User: The target is a Rieske (2Fe-2S) protein from Gammaproteobacteria.

Target sequence: MNFYPLEVISRISEGYLKCFSVAGQDMLLVHSGGQTRLIPNRCPHDGSPLKKGRLTNGCIQCPKHKITFRLDNGEPLGGEAVADISPLARYELVEEGGKVGIWINSVS

Starting minibinder: QQNFSLSEIGGTKLPSRKMFEALEEFLKAGMSKEEIIEELKKRGVKDAKIATRIANNFFRLAKLQ

Folding the sequences together gives this model.
Amino acid sequence: MNFYPLEVISRISEGYLKCFSVAGQDMLLVHSGGQTRLIPNRCPHDGSPLKKGRLTNGCIQCPKHKITFRLDNGEPLGGEAVADISPLARYELVEEGGKVGIWINSVS
Amino acid sequence: QQNFSLSEIGGTKLPSRKMFEALEEFLKAGMSKEEIIEELKKRGVKDAKIATRIANNFFRLAKLQ
């Protein structure tokens, strides 16, 4: 089982957004409004890449259809207009030695 | 003496690698998810919601292989 490091914690500040390729999947490390999350680089609406999205006030906005998702719970903003859109997924971040990363586990 | 501590980034609490290594040993010992949640609480993850989150995410990763 391996810890896959992504970033040094001291480099993460308001507005941080960086794309990483982890186990064949693109993931975004983001920080906004007190929320530090690791999320897929794909909008739940249509799969558009989120790496060019906008971070504001603890939310990320998809660049294609401008749908905004809360980072704290993944919910899209917009009420009934977005009721069919799945919440944005969040991966668990793990800390070691002043870095954050993801735990890749092969336990069966 | 061997309590777990959580790191924090901008108000977000994070588990450590050391904690996840211990979770692997608990799983190898045959502990269920519920037993692991209780063990995390006993070892210093006082917030039950955080302990549950960490255990759920650990088991989700274990199922993805």

All structures and outcomes discussed here are a model's predictions, plausible but not verified by experiment.

What does S16Y do to the binder?

Reply: It ranks worse, so the starting design remains the baseline. Neither serine nor tyrosine at this loop position yields a reliable binding pose, so contacts cannot explain the difference.

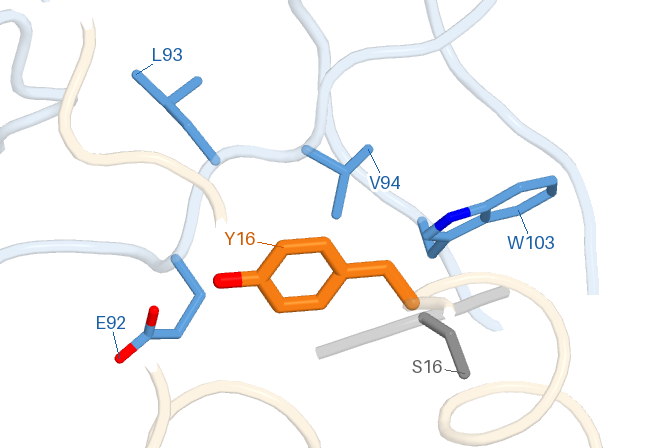
S16Y near target Glu92, Leu93, Val94 and Trp103, with the old side chain gray, the new one orange and target residues blue. These views use one predicted model apiece and draw its polar contacts as dashes; the text follows the consensus of the predictions, so the two can differ.

User: And L61F, in the third helix?

Reply: The ranking hardly moves, and the baseline stays. With the larger, aromatic side chain, the model still cannot place the binder with confidence.

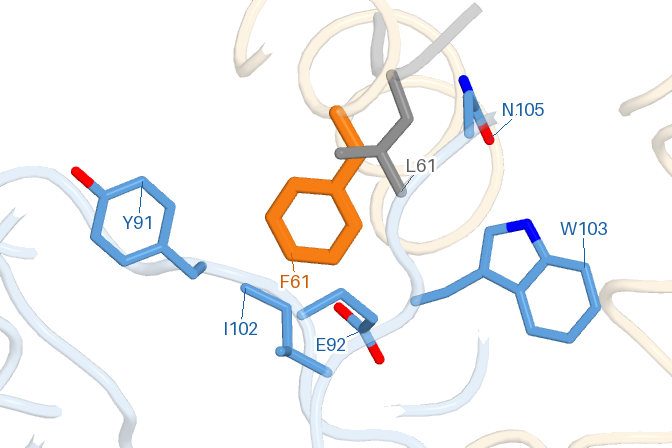
L61F near target Tyr91, Glu92 and Ile102.

User: What about I9L with L14M?

Reply: The pair is expected to enhance affinity and becomes the baseline. A credible pose now appears. On the binder's first strand, Leu9 rests against target Ile9 and Thr36, while Met14 on the second meets target Leu93, Glu95 and Val100. Greasy side chains plausibly suit this largely nonpolar patch, though their individual effects are not separated here.

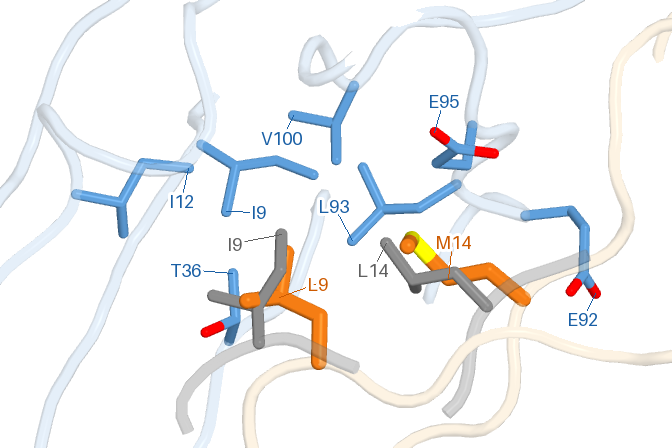
I9L and L14M with target Ile9, Thr36, Leu93, Glu95 and Val100.

User: How do R17E and R60H fare together?

Reply: They rank far worse and are dropped. In the baseline, Arg17 on the first helix forms a salt bridge with target Glu96, and Arg60 on the third hydrogen-bonds to the backbone of target Arg90. The mutant has no dependable pose. Glu17 might repel target Glu96, but His60 could share the blame.

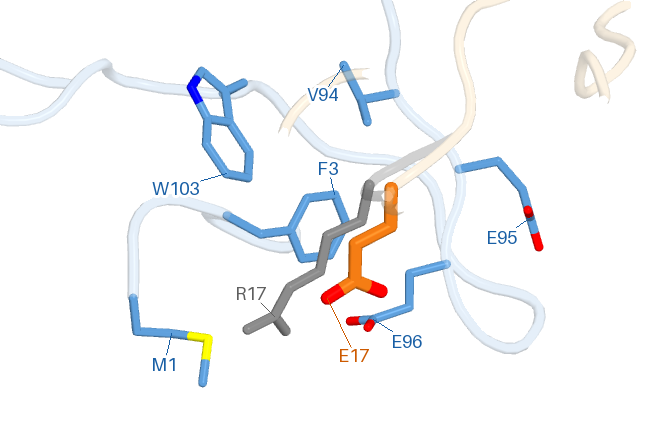
R17E near target Phe3, Glu95 and Glu96.

User: What if the only mutation is R60N?

Reply: This is a predicted gain, and it is carried forward. Arg60 had reached target Arg90 and Tyr91, whereas Asn60 makes no lasting contact in this design. Binder Gln65 also loses its hydrogen bond to the backbone of target Asn105. The contacts do not explain the gain, although removing a positive charge near target Arg90 may help.

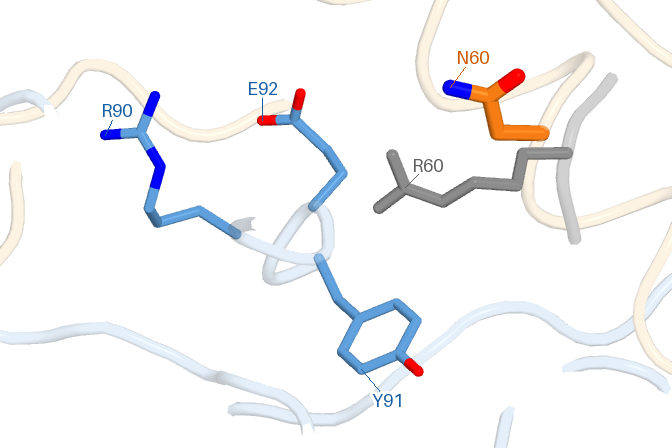
R60N beside target Arg90 and Tyr91.

User: What happens with G11D, F20M, E24Y and A62V?

Reply: This design is expected to be a stronger binder and takes over as the baseline. On the first helix, Tyr24 replaces glutamate's hydrogen bond to target Asn2 with packing against target Met1 and Trp103, plus a bond to the Trp103 backbone. Met20 covers target Val94 and Trp103, as phenylalanine did.

The binder's loop now pairs backbones with target Gly34 through Asp11, while its Gly10 releases target Thr36 and Arg37. Val62 gives up alanine's contact with target Asn105. An aromatic ring beside tryptophan makes chemical sense, but the credit belongs to the group.

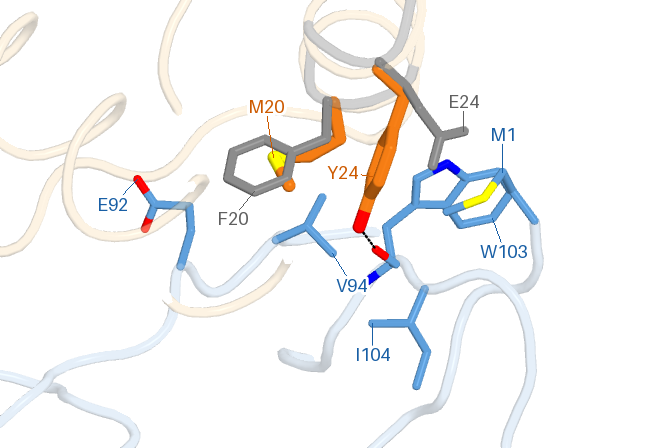
E24Y and F20M with target Met1, Val94 and Trp103.

User: And R17W, R53E, I54N and Q65R?

Reply: The model predicts a large loss, so the baseline stands. No convincing pose survives. Previously, Arg17 paired with target Glu96, Ile54 lay against target Glu92, and Gln65 bonded to target Asn105. Glu53 might be expected to ease the repulsion between Arg53 and target Arg37, but any benefit is hidden in this combination.

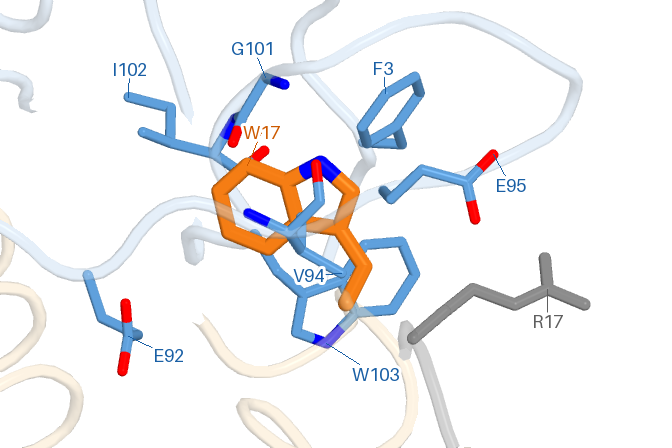
R17W near target Phe3, Val94 and Trp103.

User: What do E21Q and N57Q change?

Reply: The ranking is about level, and neither is kept. Gln57 preserves asparagine's packing along target Arg90, Tyr91 and Glu92 and its backbone bond to Glu92, and adds further hydrogen bonding there. Gln21 only grazes target Trp103, which Glu21 leaned on. The effects may cancel, or both may be small.

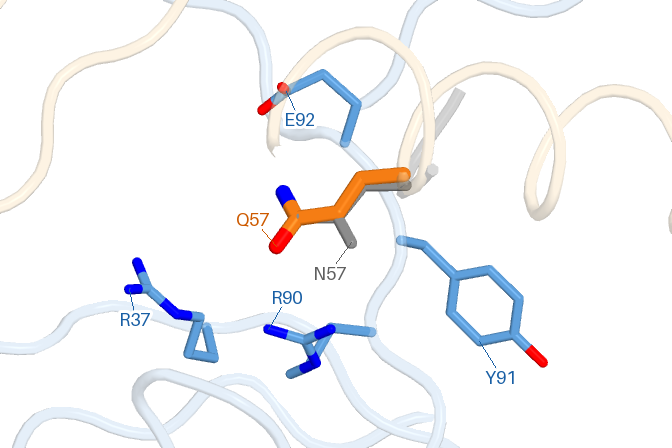
N57Q with target Arg90, Tyr91 and Glu92.

User: How about R53W with N57G?

Reply: These are expected to hurt badly and are set aside. The binder no longer settles into a clear pose. Glycine removes the side chain that lay along target Arg90 to Glu92 and may loosen the third helix. Tryptophan removes the like charge near target Arg37 but adds bulk, so either mutation could be responsible.

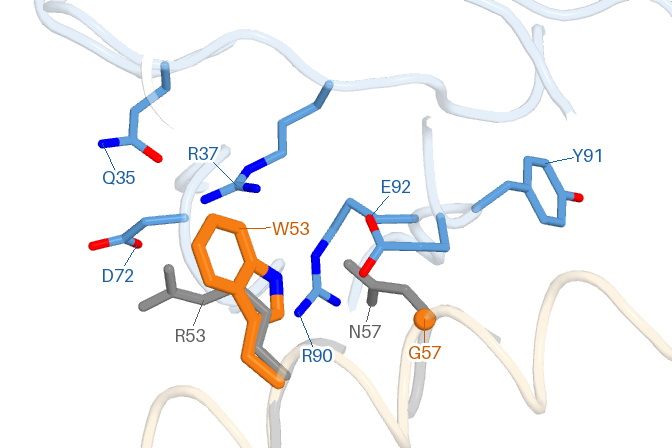
R53W and N57G near target Arg37, Arg90, Tyr91 and Glu92.

User: What comes of L9M, D11Y, R17H and Y24W?

Reply: The design ranks far worse, leaving the baseline in place. Much of the interface persists: Met9 extends to target Ile9 and Val100, and Tyr11 keeps the backbone pairing with target Gly34. However, His17 loses the salt bridge to target Glu96, and Trp24 shifts its packing from target Trp103 to Asn105. These changes may matter, but none is isolated.

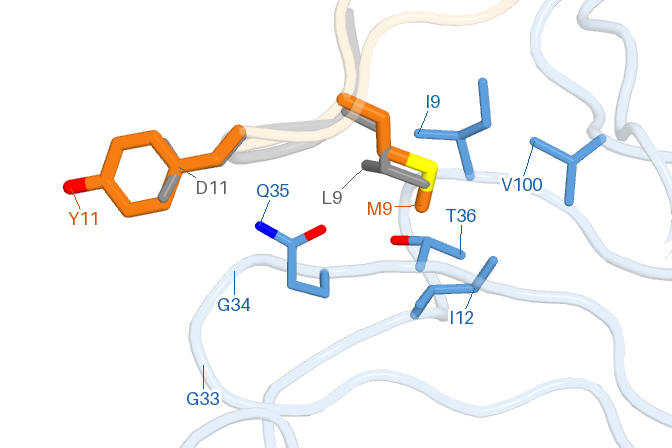
L9M and D11Y with target Ile9, Gly34, Thr36 and Val100.

User: What does M14L do, restoring the original residue?

Reply: It is expected to enhance affinity and joins the baseline. Leu14 keeps methionine's contact with target Glu95 but leaves Leu93 and Val100. Meanwhile, binder Pro15 settles against target Leu93, and binder Thr12 hydrogen-bonds to target Arg37. The shorter side chain may let its neighbors seat better. This also hints that I9L was the useful half of the earlier pair.

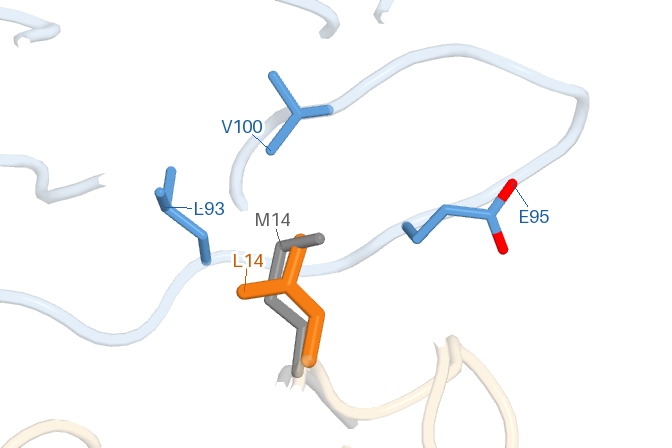
M14L beside target Leu93, Glu95 and Val100.

User: And R17N with Q65L?

Reply: There is no clear predicted change, so the baseline holds. Asn17 gives up target Glu96 and Trp103 for Phe3 and Val94. Leu65 still touches target Ile104 but loses the bond to the Asn105 backbone, while binder Tyr24 moves toward that asparagine. The salt bridge thus seems dispensable here, and its loss alone may not explain the earlier drops involving Arg17.

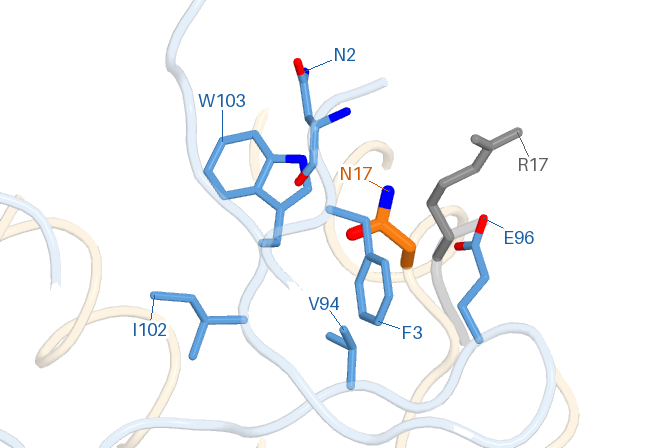
R17N with target Phe3, Val94, Glu96 and Trp103.

User: What is the effect of L61I?

Reply: It ranks about the same and is not adopted. Leu61 touches target Ile104, whereas isoleucine meets target Tyr91, Glu92 and Ile102. Nearby, binder Leu64 loses target Met27. This looks like an even exchange of packing partners.

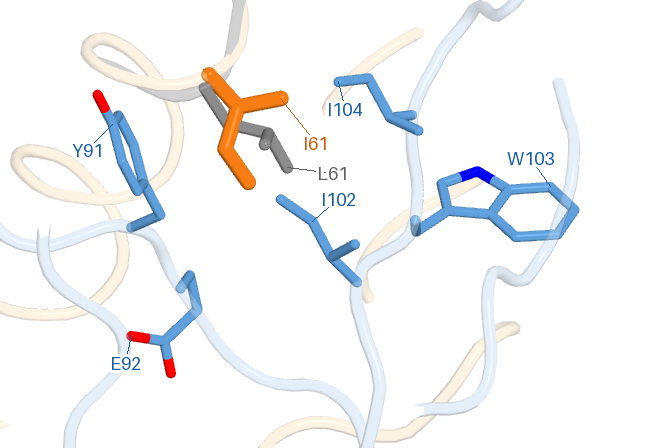
L61I among target Tyr91, Glu92, Ile102 and Ile104.

User: What about P15K and Y24A?

Reply: The result is expected to be a much weaker binder, and both are discarded. The pose becomes uncertain. Pro15 had nestled against target Glu92 and Leu93 and bonded to the Glu95 backbone, and Tyr24 had covered target Met1 and Trp103. Lysine lacks proline's rigidity and alanine lacks tyrosine's ring, so either could undermine the fit.

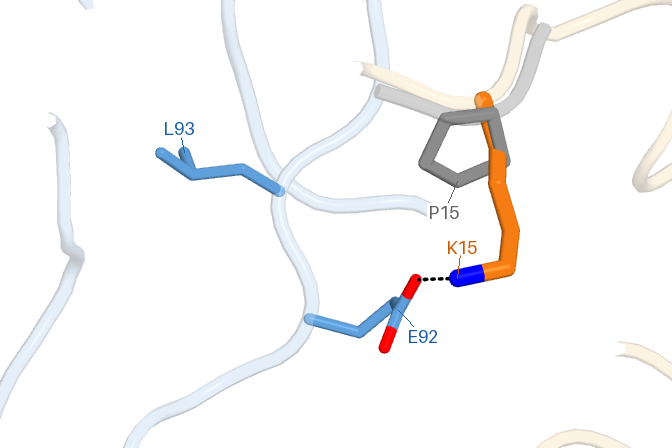
P15K near target Glu92 and Leu93.

User: How do N3Q and S7T fare?

Reply: They rank better and enter the baseline. Thr7 packs against and hydrogen-bonds to target Glu95 just as serine did, and loop position 3 has no persistent contact either way. The contacts leave the gain unexplained, though threonine's preference for strands could steady the binder.

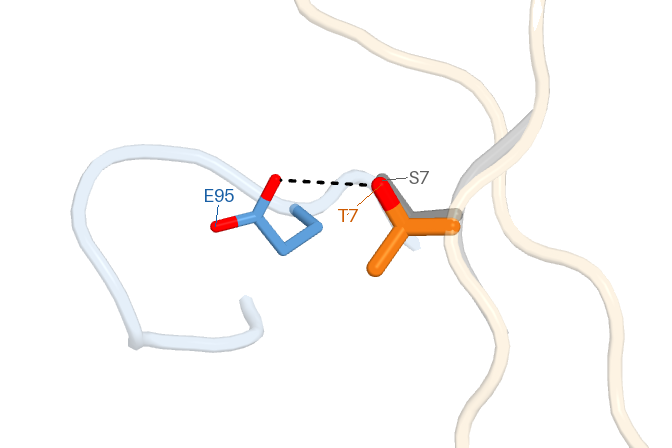
S7T beside target Glu95.

User: And F59L?

Reply: It is expected to reduce affinity, so Phe59 stays. Neither side chain at this third-helix position holds on to the target, yet contacts shift elsewhere. Binder Thr7 loses its hydrogen bond to target Glu95 and Thr12 its backbone pairing with target Gly34, while Leu9 and Arg17 gain contacts. Phenylalanine may support the fold that positions these residues.

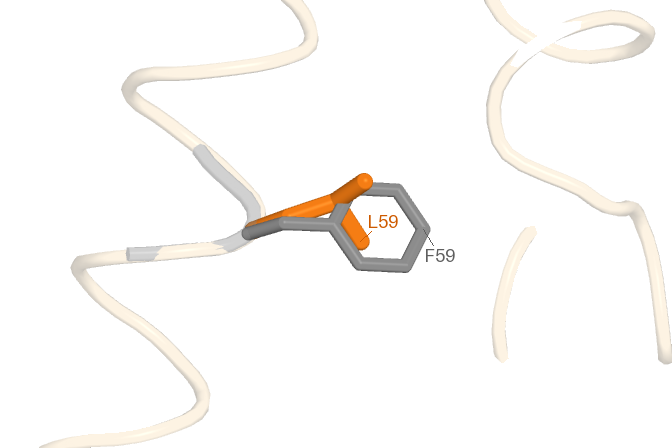
F59L, with no target residue close enough to be drawn.

User: Which design is best overall, and what does this target want?

Reply: The best is the baseline completed by N3Q and S7T. It ranks far better than the start, has a confidently predicted interface, and also carries I9L, G11D, F20M, E24Y, R60N and A62V.

Final sequence: QQQFSLTELGDTKLPSRKMMEALYEFLKAGMSKEEIIEELKKRGVKDAKIATRIANNFFNLVKLQ

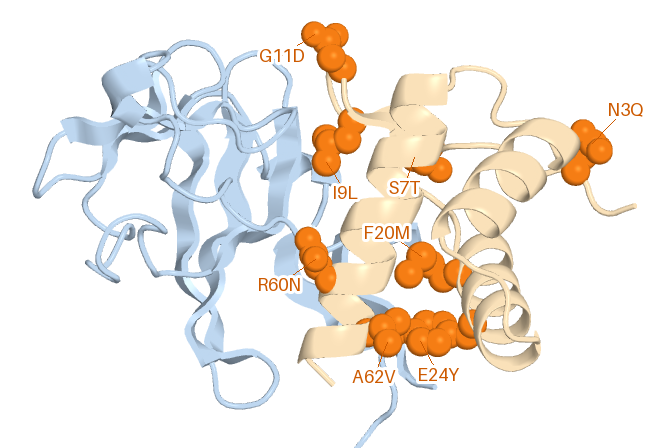
The final complex, with the target pale blue, the binder pale orange and side chains that differ from the start as orange spheres.

The predictions favor a binder that follows the target's exposed backbone and covers the nonpolar surfaces beside it. In the strand region, that means Leu9 against target Ile9 and Thr36, hydroxyl-bearing Thr7 and Thr12 for target Glu95 and Arg37, and backbone pairing from Asp11 and Thr12 to target Gly34. Leucine is preferred to methionine at binder position 14, next to a rigid Pro15.

On the first helix, the favored design sets hydrophobic Met20 and aromatic Tyr24 against target Trp103. Arg17 pairs with target Glu96, though asparagine appears tolerable. The third helix suits an amide at 57 along target Arg90 to Glu92, leucine or isoleucine at 61, and asparagine over arginine at 60. In the final model, Asn60 does reach target Arg90 and Tyr91.

The predictions argue against shrinking Phe59 to leucine. Glu17, Gly57, Lys15 and Ala24 in the binder also call for caution, although each appears only in combination with another mutation.